Client: The target is a winged helix-turn-helix domain-containing protein from an unclassified Polynucleobacter.

Target sequence: MQKNNRTSLGGGPLLNYARIFRVLGQESRLEVLNLIYLSGEDGIKPKEIIGKLGVDGGTLHFHLDRLRAFNLIVTKAGDPRGIYYPNNSALMELAGFFAPIQAEDKRDIALAA

Starting minibinder: SKEEYEKKLKEFLDKYGPNAYPEYKDELYVYFRLLFLLFERFGVKYSKKQVYLILKALGFPEEVIKFFLKFVEYLRSN

Predicted structure:
């Protein structure tokens, strides 16, 4: 992860975190992300997301593309099933920015779970 | 819930006066939810300084950022 550039405010980690916030600053996209993260290691298929949220397939495809482009979700290489999985390390990195005093304790707890 | 959030935001605006950010209302709600997600899922306590820095980088006016931080404190107190 880009630890050596995290102190730069002009073009470093802060700007990247701000861009992640902007990507997630849309209610329906945040709901899609939330569903994928709730699915955990099992992942979730687009059809199930459509069924639970009522979002149309084209809108969902756009959200999934944006989330994947920012490395917030992933698919498994070579798997034709189209299952989307959370990228927990990406959000854990963002969360660490907000809680530098207690992040290590909470991170260890979250990893153990 | 969004309904409860909007109700409390309206109460807060009525109590503490008008401001120039009604057009940011929906976007700020989503950022509130994102902070809540990080707190609930990853056990982090948000820092007002870090929230300020991100909102500043997003281009929000200083007065909008200060209001948002006051509103988050209001919600945690009530």

Consultant: All structures and outcomes here are computed predictions, untested by experiment.

Client: The first step is E27Q/Y31L/F42Y/I54V in the binder. The old residues meet the target as follows: E27 grazes G25, Y31 rests on F21 and G25, F42 on L91, M92 and A95, and I54 on F21, F97 and F98. Does binding improve?

Consultant: No, predicted binding declines, with no reliable pose. Three hydrophobic contacts change together, so none can be singled out.

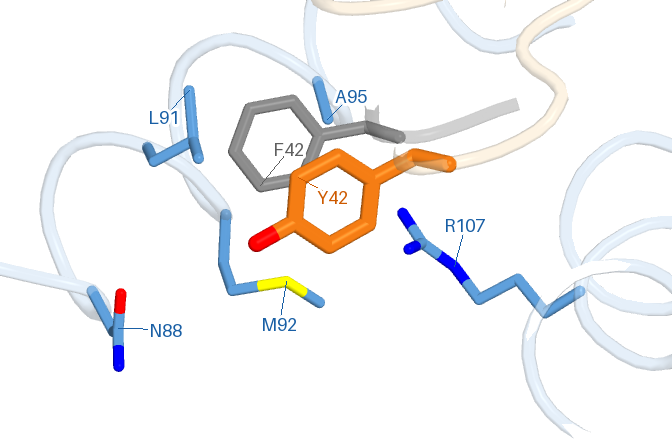
F42Y near target L91, M92 and A95, with the old side chain gray, the new orange and target residues blue. These views use one predicted model apiece and draw its polar contacts as dashes; the text goes by what most predictions agree on, which may be fewer bonds.

Client: Does K2N/V30N make a better or worse binder? K2 forms a salt bridge with target E27, and V30 touches target G25, Q26, E27 and L30.

Consultant: Neither; the prediction is comparable. The pose shifts, N2 has no lasting contact, and N30 hydrogen-bonds to the target's G25 backbone, perhaps offsetting the losses. We keep the starting design.

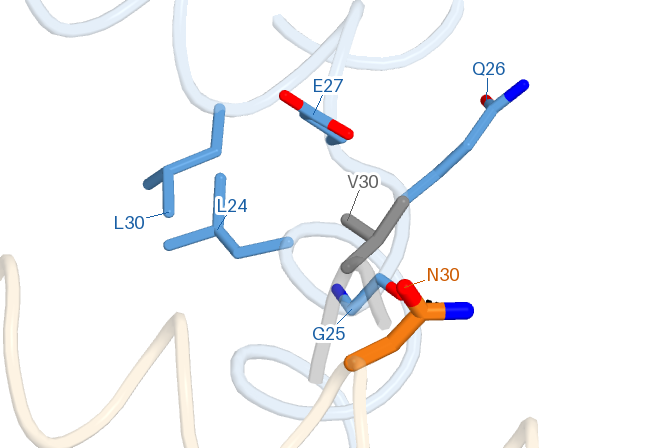
V30N near target G25, Q26 and E27.

Client: Does Y31E/F42L/G43A/L53E cost us anything? Y31 and F42 cover their hydrophobic patches, L53 touches target L14, and G43 is off the interface.

Consultant: Yes, predicted binding falls, and the placement is uncertain. A charge against target F21 could be costly, though it is one change among four.

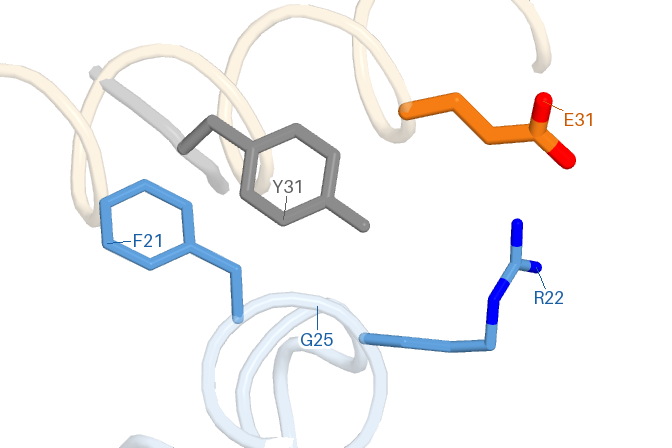
Y31E on the earlier pose, near target F21 and G25.

Client: Is K2R/Y31L/R41F/Q50I an improvement? Besides K2's salt bridge and Y31's contact with target F21, R41 lies against target L38, and Q50 against target F97 and F98.

Consultant: No, modelled binding declines, without a trustworthy pose. Every design replacing Y31 so far does worse, hinting that its ring matters.

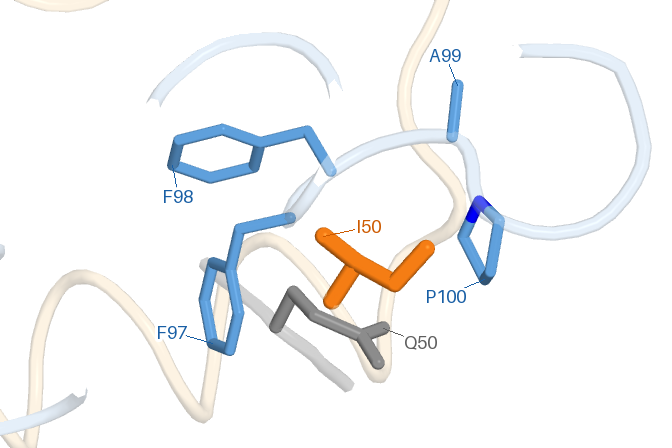
Q50I on the earlier pose, near target F97 and F98.

Client: Better or worse with L37F/Q50N/L53M/I54K? L37 brushes target L30 and N34, L53 meets target L14, and Q50 and I54 share target F97 and F98.

Consultant: Worse, by prediction, with no dependable pose. K54 would put a charge among the target's phenylalanines, a plausible cause.

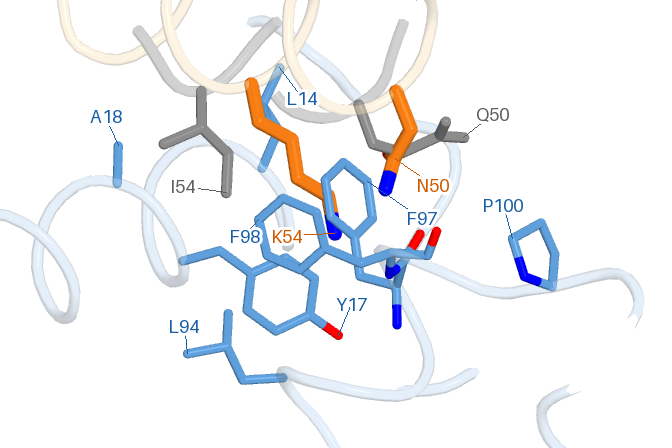
I54K/Q50N on the earlier pose, near target F97 and F98.

Client: Is there a cost to K2Y/R41F/F42I/L58Y? K2, R41 and F42 have the contacts already described. L58 nestles against target A18, F21 and R22, with a backbone hydrogen bond to R22.

Consultant: Yes, predicted binding drops, and no clear pose emerges. Either I42 or Y58 might fit its patch poorly.

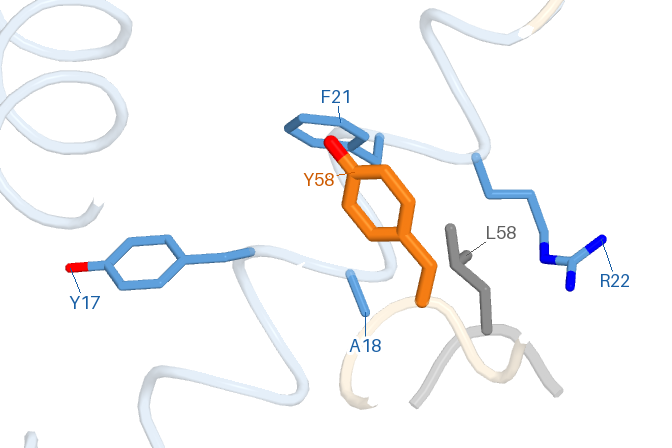
L58Y on the earlier pose, near target A18, F21 and R22.

Client: Does E6R/K45N improve binding? E6 has no regular target contact, and K45, in a loop, grazes target F98 and A99.

Consultant: Yes, predicted binding improves, and this becomes the current lead. N45 makes a backbone hydrogen bond with target A99, touches target I101 and hydrogen-bonds to target D105. Binder S1, F36 and F39 also gain contacts near the target's C-terminus. R6 stays clear, so N45 is the likelier contributor.

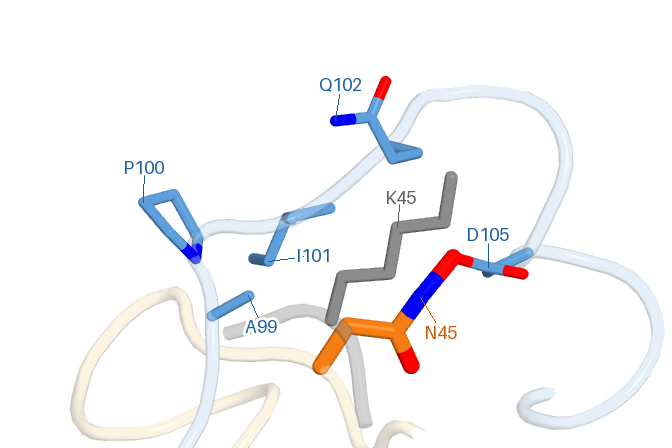
K45N near target A99, I101 and D105, with the old binder laid onto the new pose.

Client: Does Y31H/F36I/L37N/I54V make it better or worse? Y31 and I54 flank target F21, F36 now touches target I109 and A112, and L37 skims target L30, L33 and N34.

Consultant: Much worse in the prediction, with no reliable pose. All four residues become smaller or more polar, probably eroding the hydrophobic face.

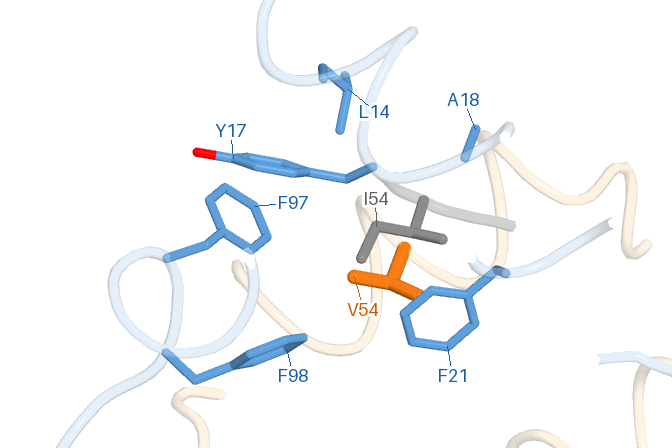
I54V on the earlier pose, near target F21, F97 and F98.

Client: Does V30D/L37W/Y46F/L55F cost anything? V30 sits by target G25 through E27 and L30, L37 makes its light contacts, Y46 rests on target F98, and L55 has no steady partner.

Consultant: No, it brings a large predicted gain and becomes the current lead. W37 lies across target L30, L33, N34 and Y37, hydrogen-bonding to N34. F55 reaches target F21, and F46 keeps target F98. D30 hydrogen-bonds to target E27's backbone, though their like charges are close.

The pose shifts: binder L38 gains target F21, and binder S47 and V51 engage target F98, while binder S1, L35 and F36 lose contacts. The added rings plausibly fill underused space, but no substitution is tested alone.

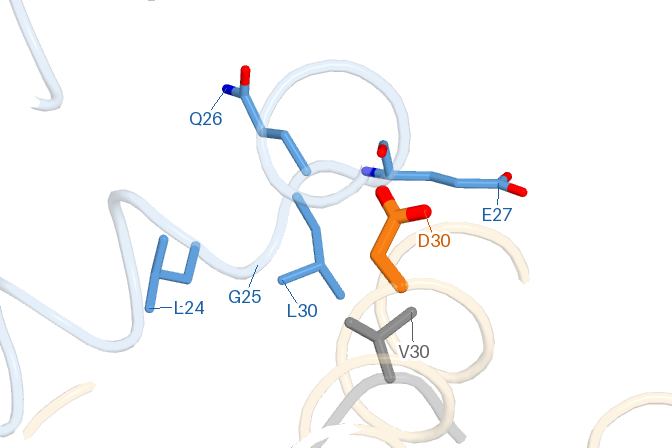
V30D near target G25, Q26 and E27.

Client: Against the current lead, does P22E/I54V improve binding? P22 is in a loop off the interface, while I54 touches target L14, Y17, A18, F21, F97 and F98.

Consultant: No, predicted binding declines sharply. V54 keeps all but target Y17, E22 touches nothing, and a few contacts change elsewhere. That hardly explains the drop; losing proline might loosen the binder's loop.

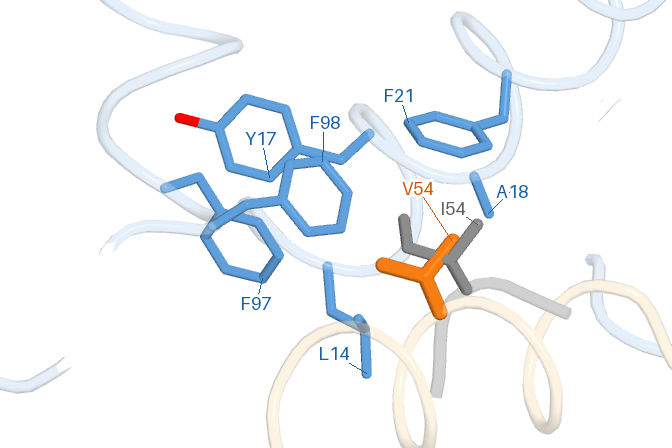
I54V near target Y17, F21 and F98.

Client: Better or worse with K2L/Q50K/L53E/A57I? K2 now pairs with target E31. Q50 rests on target F97 and F98, hydrogen-bonding to the F97 backbone. L53 touches target L14, and A57 grazes target A18 and R22.

Consultant: A better binder, as modelled, and now the current lead. I57 reaches target L14, L15 and A18, and binder L38 picks up target L94. K50 and E53 retain their predecessors' contacts, while L2 gives up the salt bridge. Extra hydrophobic coverage from I57 is a likely contributor.

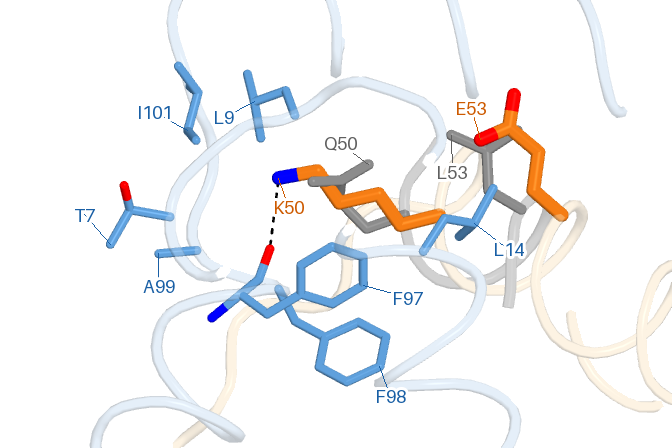
Q50K/L53E near target L14, F97 and F98.

Client: Does Y31H/L34F/V44I/L58G cost us? Y31 covers target F21 and G25, L34 target F21, L24 and L30, V44 target A95 and F98, and L58 target R22.

Consultant: Yes, the predicted loss is large, and the pose is unresolved. Two neighbors of target F21 change shape, and glycine may weaken the binder's third helix.

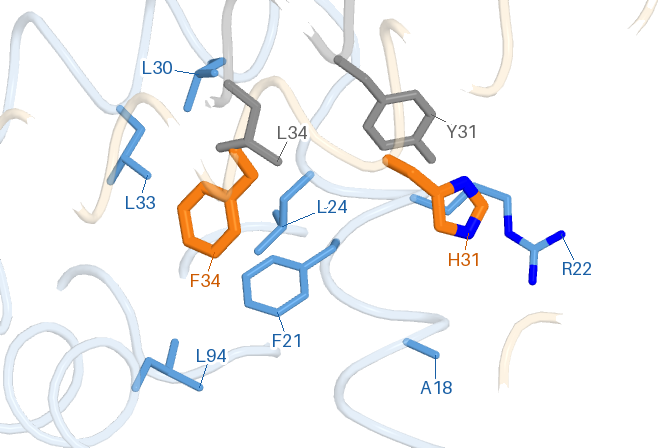
L34F/Y31H near target F21, L24 and L30.

Client: Does K7E/L28I/R33L/K49R improve things? Only R33 has steady contacts, touching target L30 and forming a salt bridge with target E31.

Consultant: No, computed binding declines. L33 touches target E27 instead, and binder L2 gains target L30, E31 and N34. The other three stay off the interface, so losing the positive charge beside this acidic patch is the probable cause.

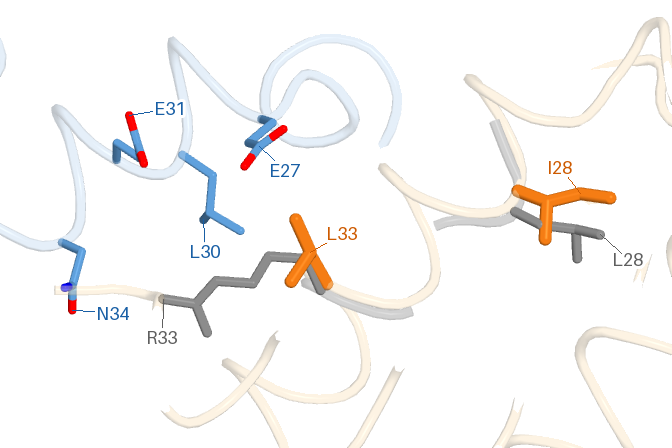
R33L/L28I near target E27, L30 and E31.

Client: Better or worse with Y31L/L38T/E53N/L58I? Y31 and L38 share target F21, L38 also reaches target L94, E53 meets target L14, and L58 target R22.

Consultant: Far worse, by prediction, with no credible pose. Smaller residues at binder positions 31 and 38 may leave target F21 poorly covered.

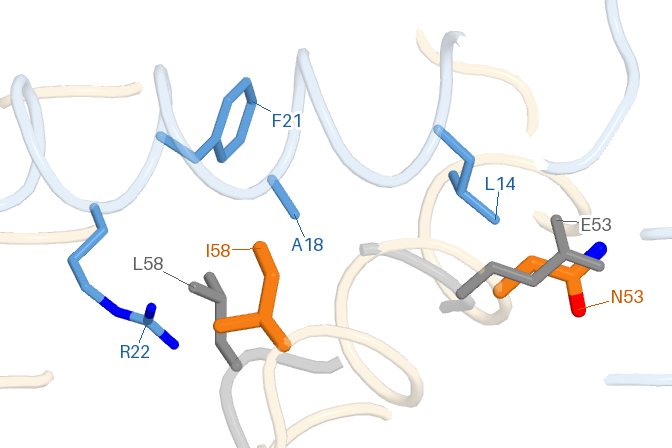
L58I/E53N on the earlier pose, near target L14 and R22.

Client: Is there a price for F39H/I54V? F39 no longer has a steady contact, and I54 touches target A18, F21, F97 and F98.

Consultant: No cost; predicted binding holds, and the current lead stays. H39 makes no lasting contact, and V54 loses only target F97. Valine seems sufficient here, which casts suspicion on P22E earlier, although the surrounding design has since changed.

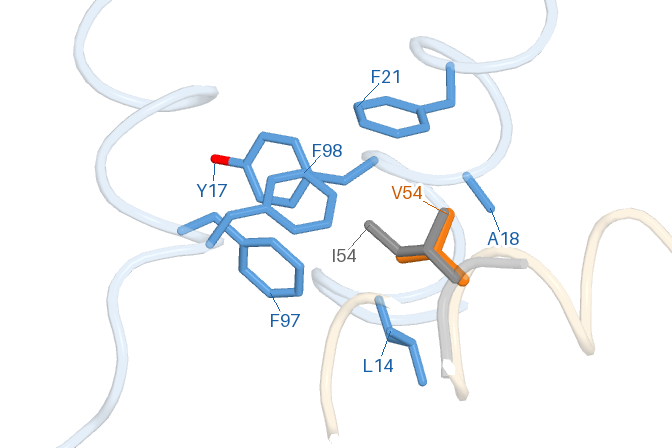
I54V near target A18, F21 and F97.

Client: Does L34F/F42S/K48E/I54L improve binding? L34 and I54 flank target F21, F42 covers target Y37, L91 and A95, and K48 grazes target D108.

Consultant: No, predicted binding falls steeply. F34 and L54 touch more target residues than before, but S42 touches only target M92, E48 has no partner, and binder R33 loses its salt bridge. Removing the ring at 42 probably uncovers a hydrophobic patch, and F34 may crowd its site.

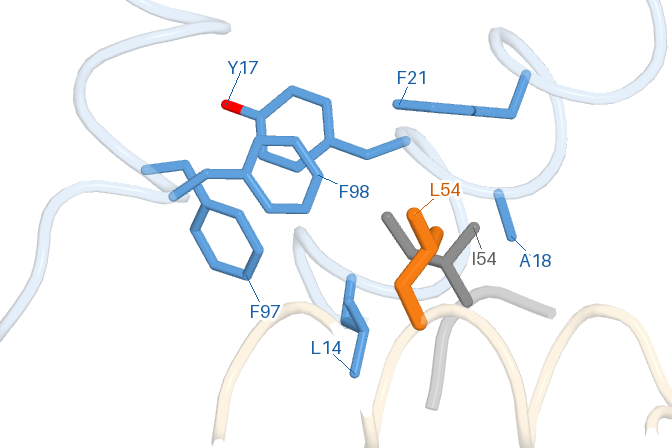
I54L near target L14, Y17 and F21.

Client: Better or worse with K15L/I54V? K15 is off the interface, and I54 sits among target A18, F21, F97 and F98.

Consultant: Neither; modelled binding is comparable, so the current lead stands. L15 stays clear of the target, and V54 again loses only target F97, suggesting that this contact is dispensable.

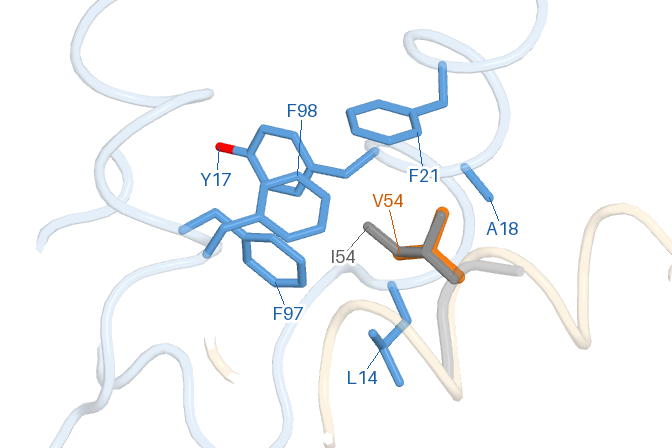
I54V near target F21, F97 and F98.

Client: Does L34A/F46I/K50L/E53M cost anything? L34 meets target F21, L24 and L30, F46 and K50 share target F98, K50 hydrogen-bonds to target F97's backbone, and E53 touches target L14.

Consultant: Yes, predicted binding drops heavily, with no reliable pose. A34 would probably leave a cavity, and L50's side chain cannot hydrogen-bond, but their effects are not separable.

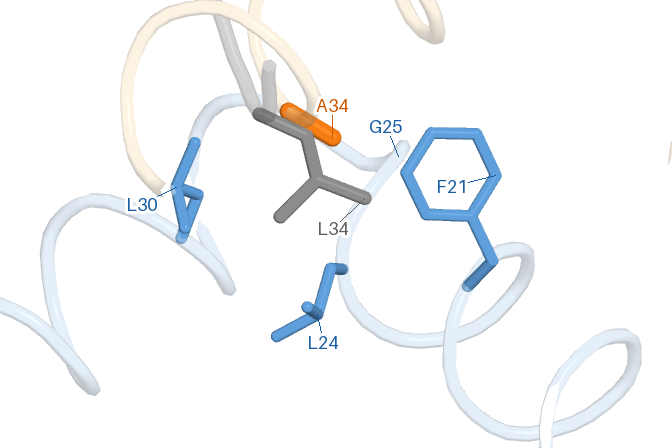
L34A near target F21, L24 and L30.

Client: Which design comes out best?

Consultant: The one combining E6R/K45N, V30D/L37W/Y46F/L55F and K2L/Q50K/L53E/A57I. It is predicted to bind far better than the start, with a confidently modelled interface.

Final sequence: SLEEYRKKLKEFLDKYGPNAYPEYKDELYDYFRLLFWLFERFGVNFSKKKVYEIFKILGFPEEVIKFFLKFVEYLRSN

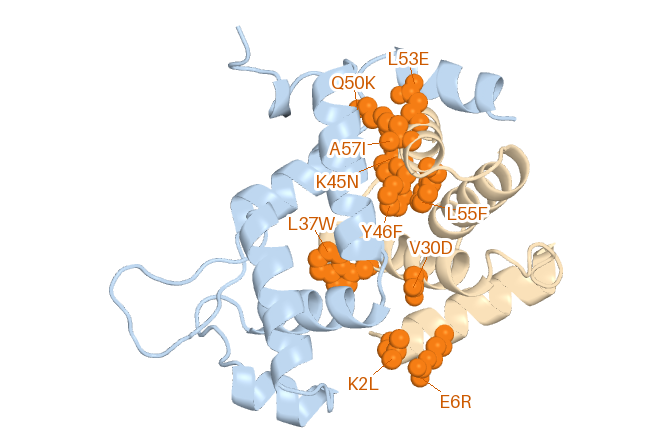
The final complex, target pale blue and binder pale orange, with side chains that differ from the start as orange spheres.

Client: What does this target want from a binder?

Consultant: The predictions favor a broad hydrophobic face on the binder's second and third helices. Binder Y31, L34, L35, L38, I54 and F55 surround target F21, while binder V44, F46 and V51 cover target F98. Position 54 tolerates valine in the best design.

Around that core, they favor large rings at binder 37 and 42, against target L30 through Y37 and L91 and A95, and a branched hydrophobic residue at 57, against target L14, L15 and A18. At the rim, they favor a positive charge at binder 33 for target E31, and a hydrogen-bond donor at 50 for target F97's backbone.

They argue against putting charges or small polar residues in the core, and against replacing binder Y31, L34, F42, L58 or possibly P22. Every design that does so has weaker predicted binding, though always with other substitutions alongside, so each position's importance remains an inference.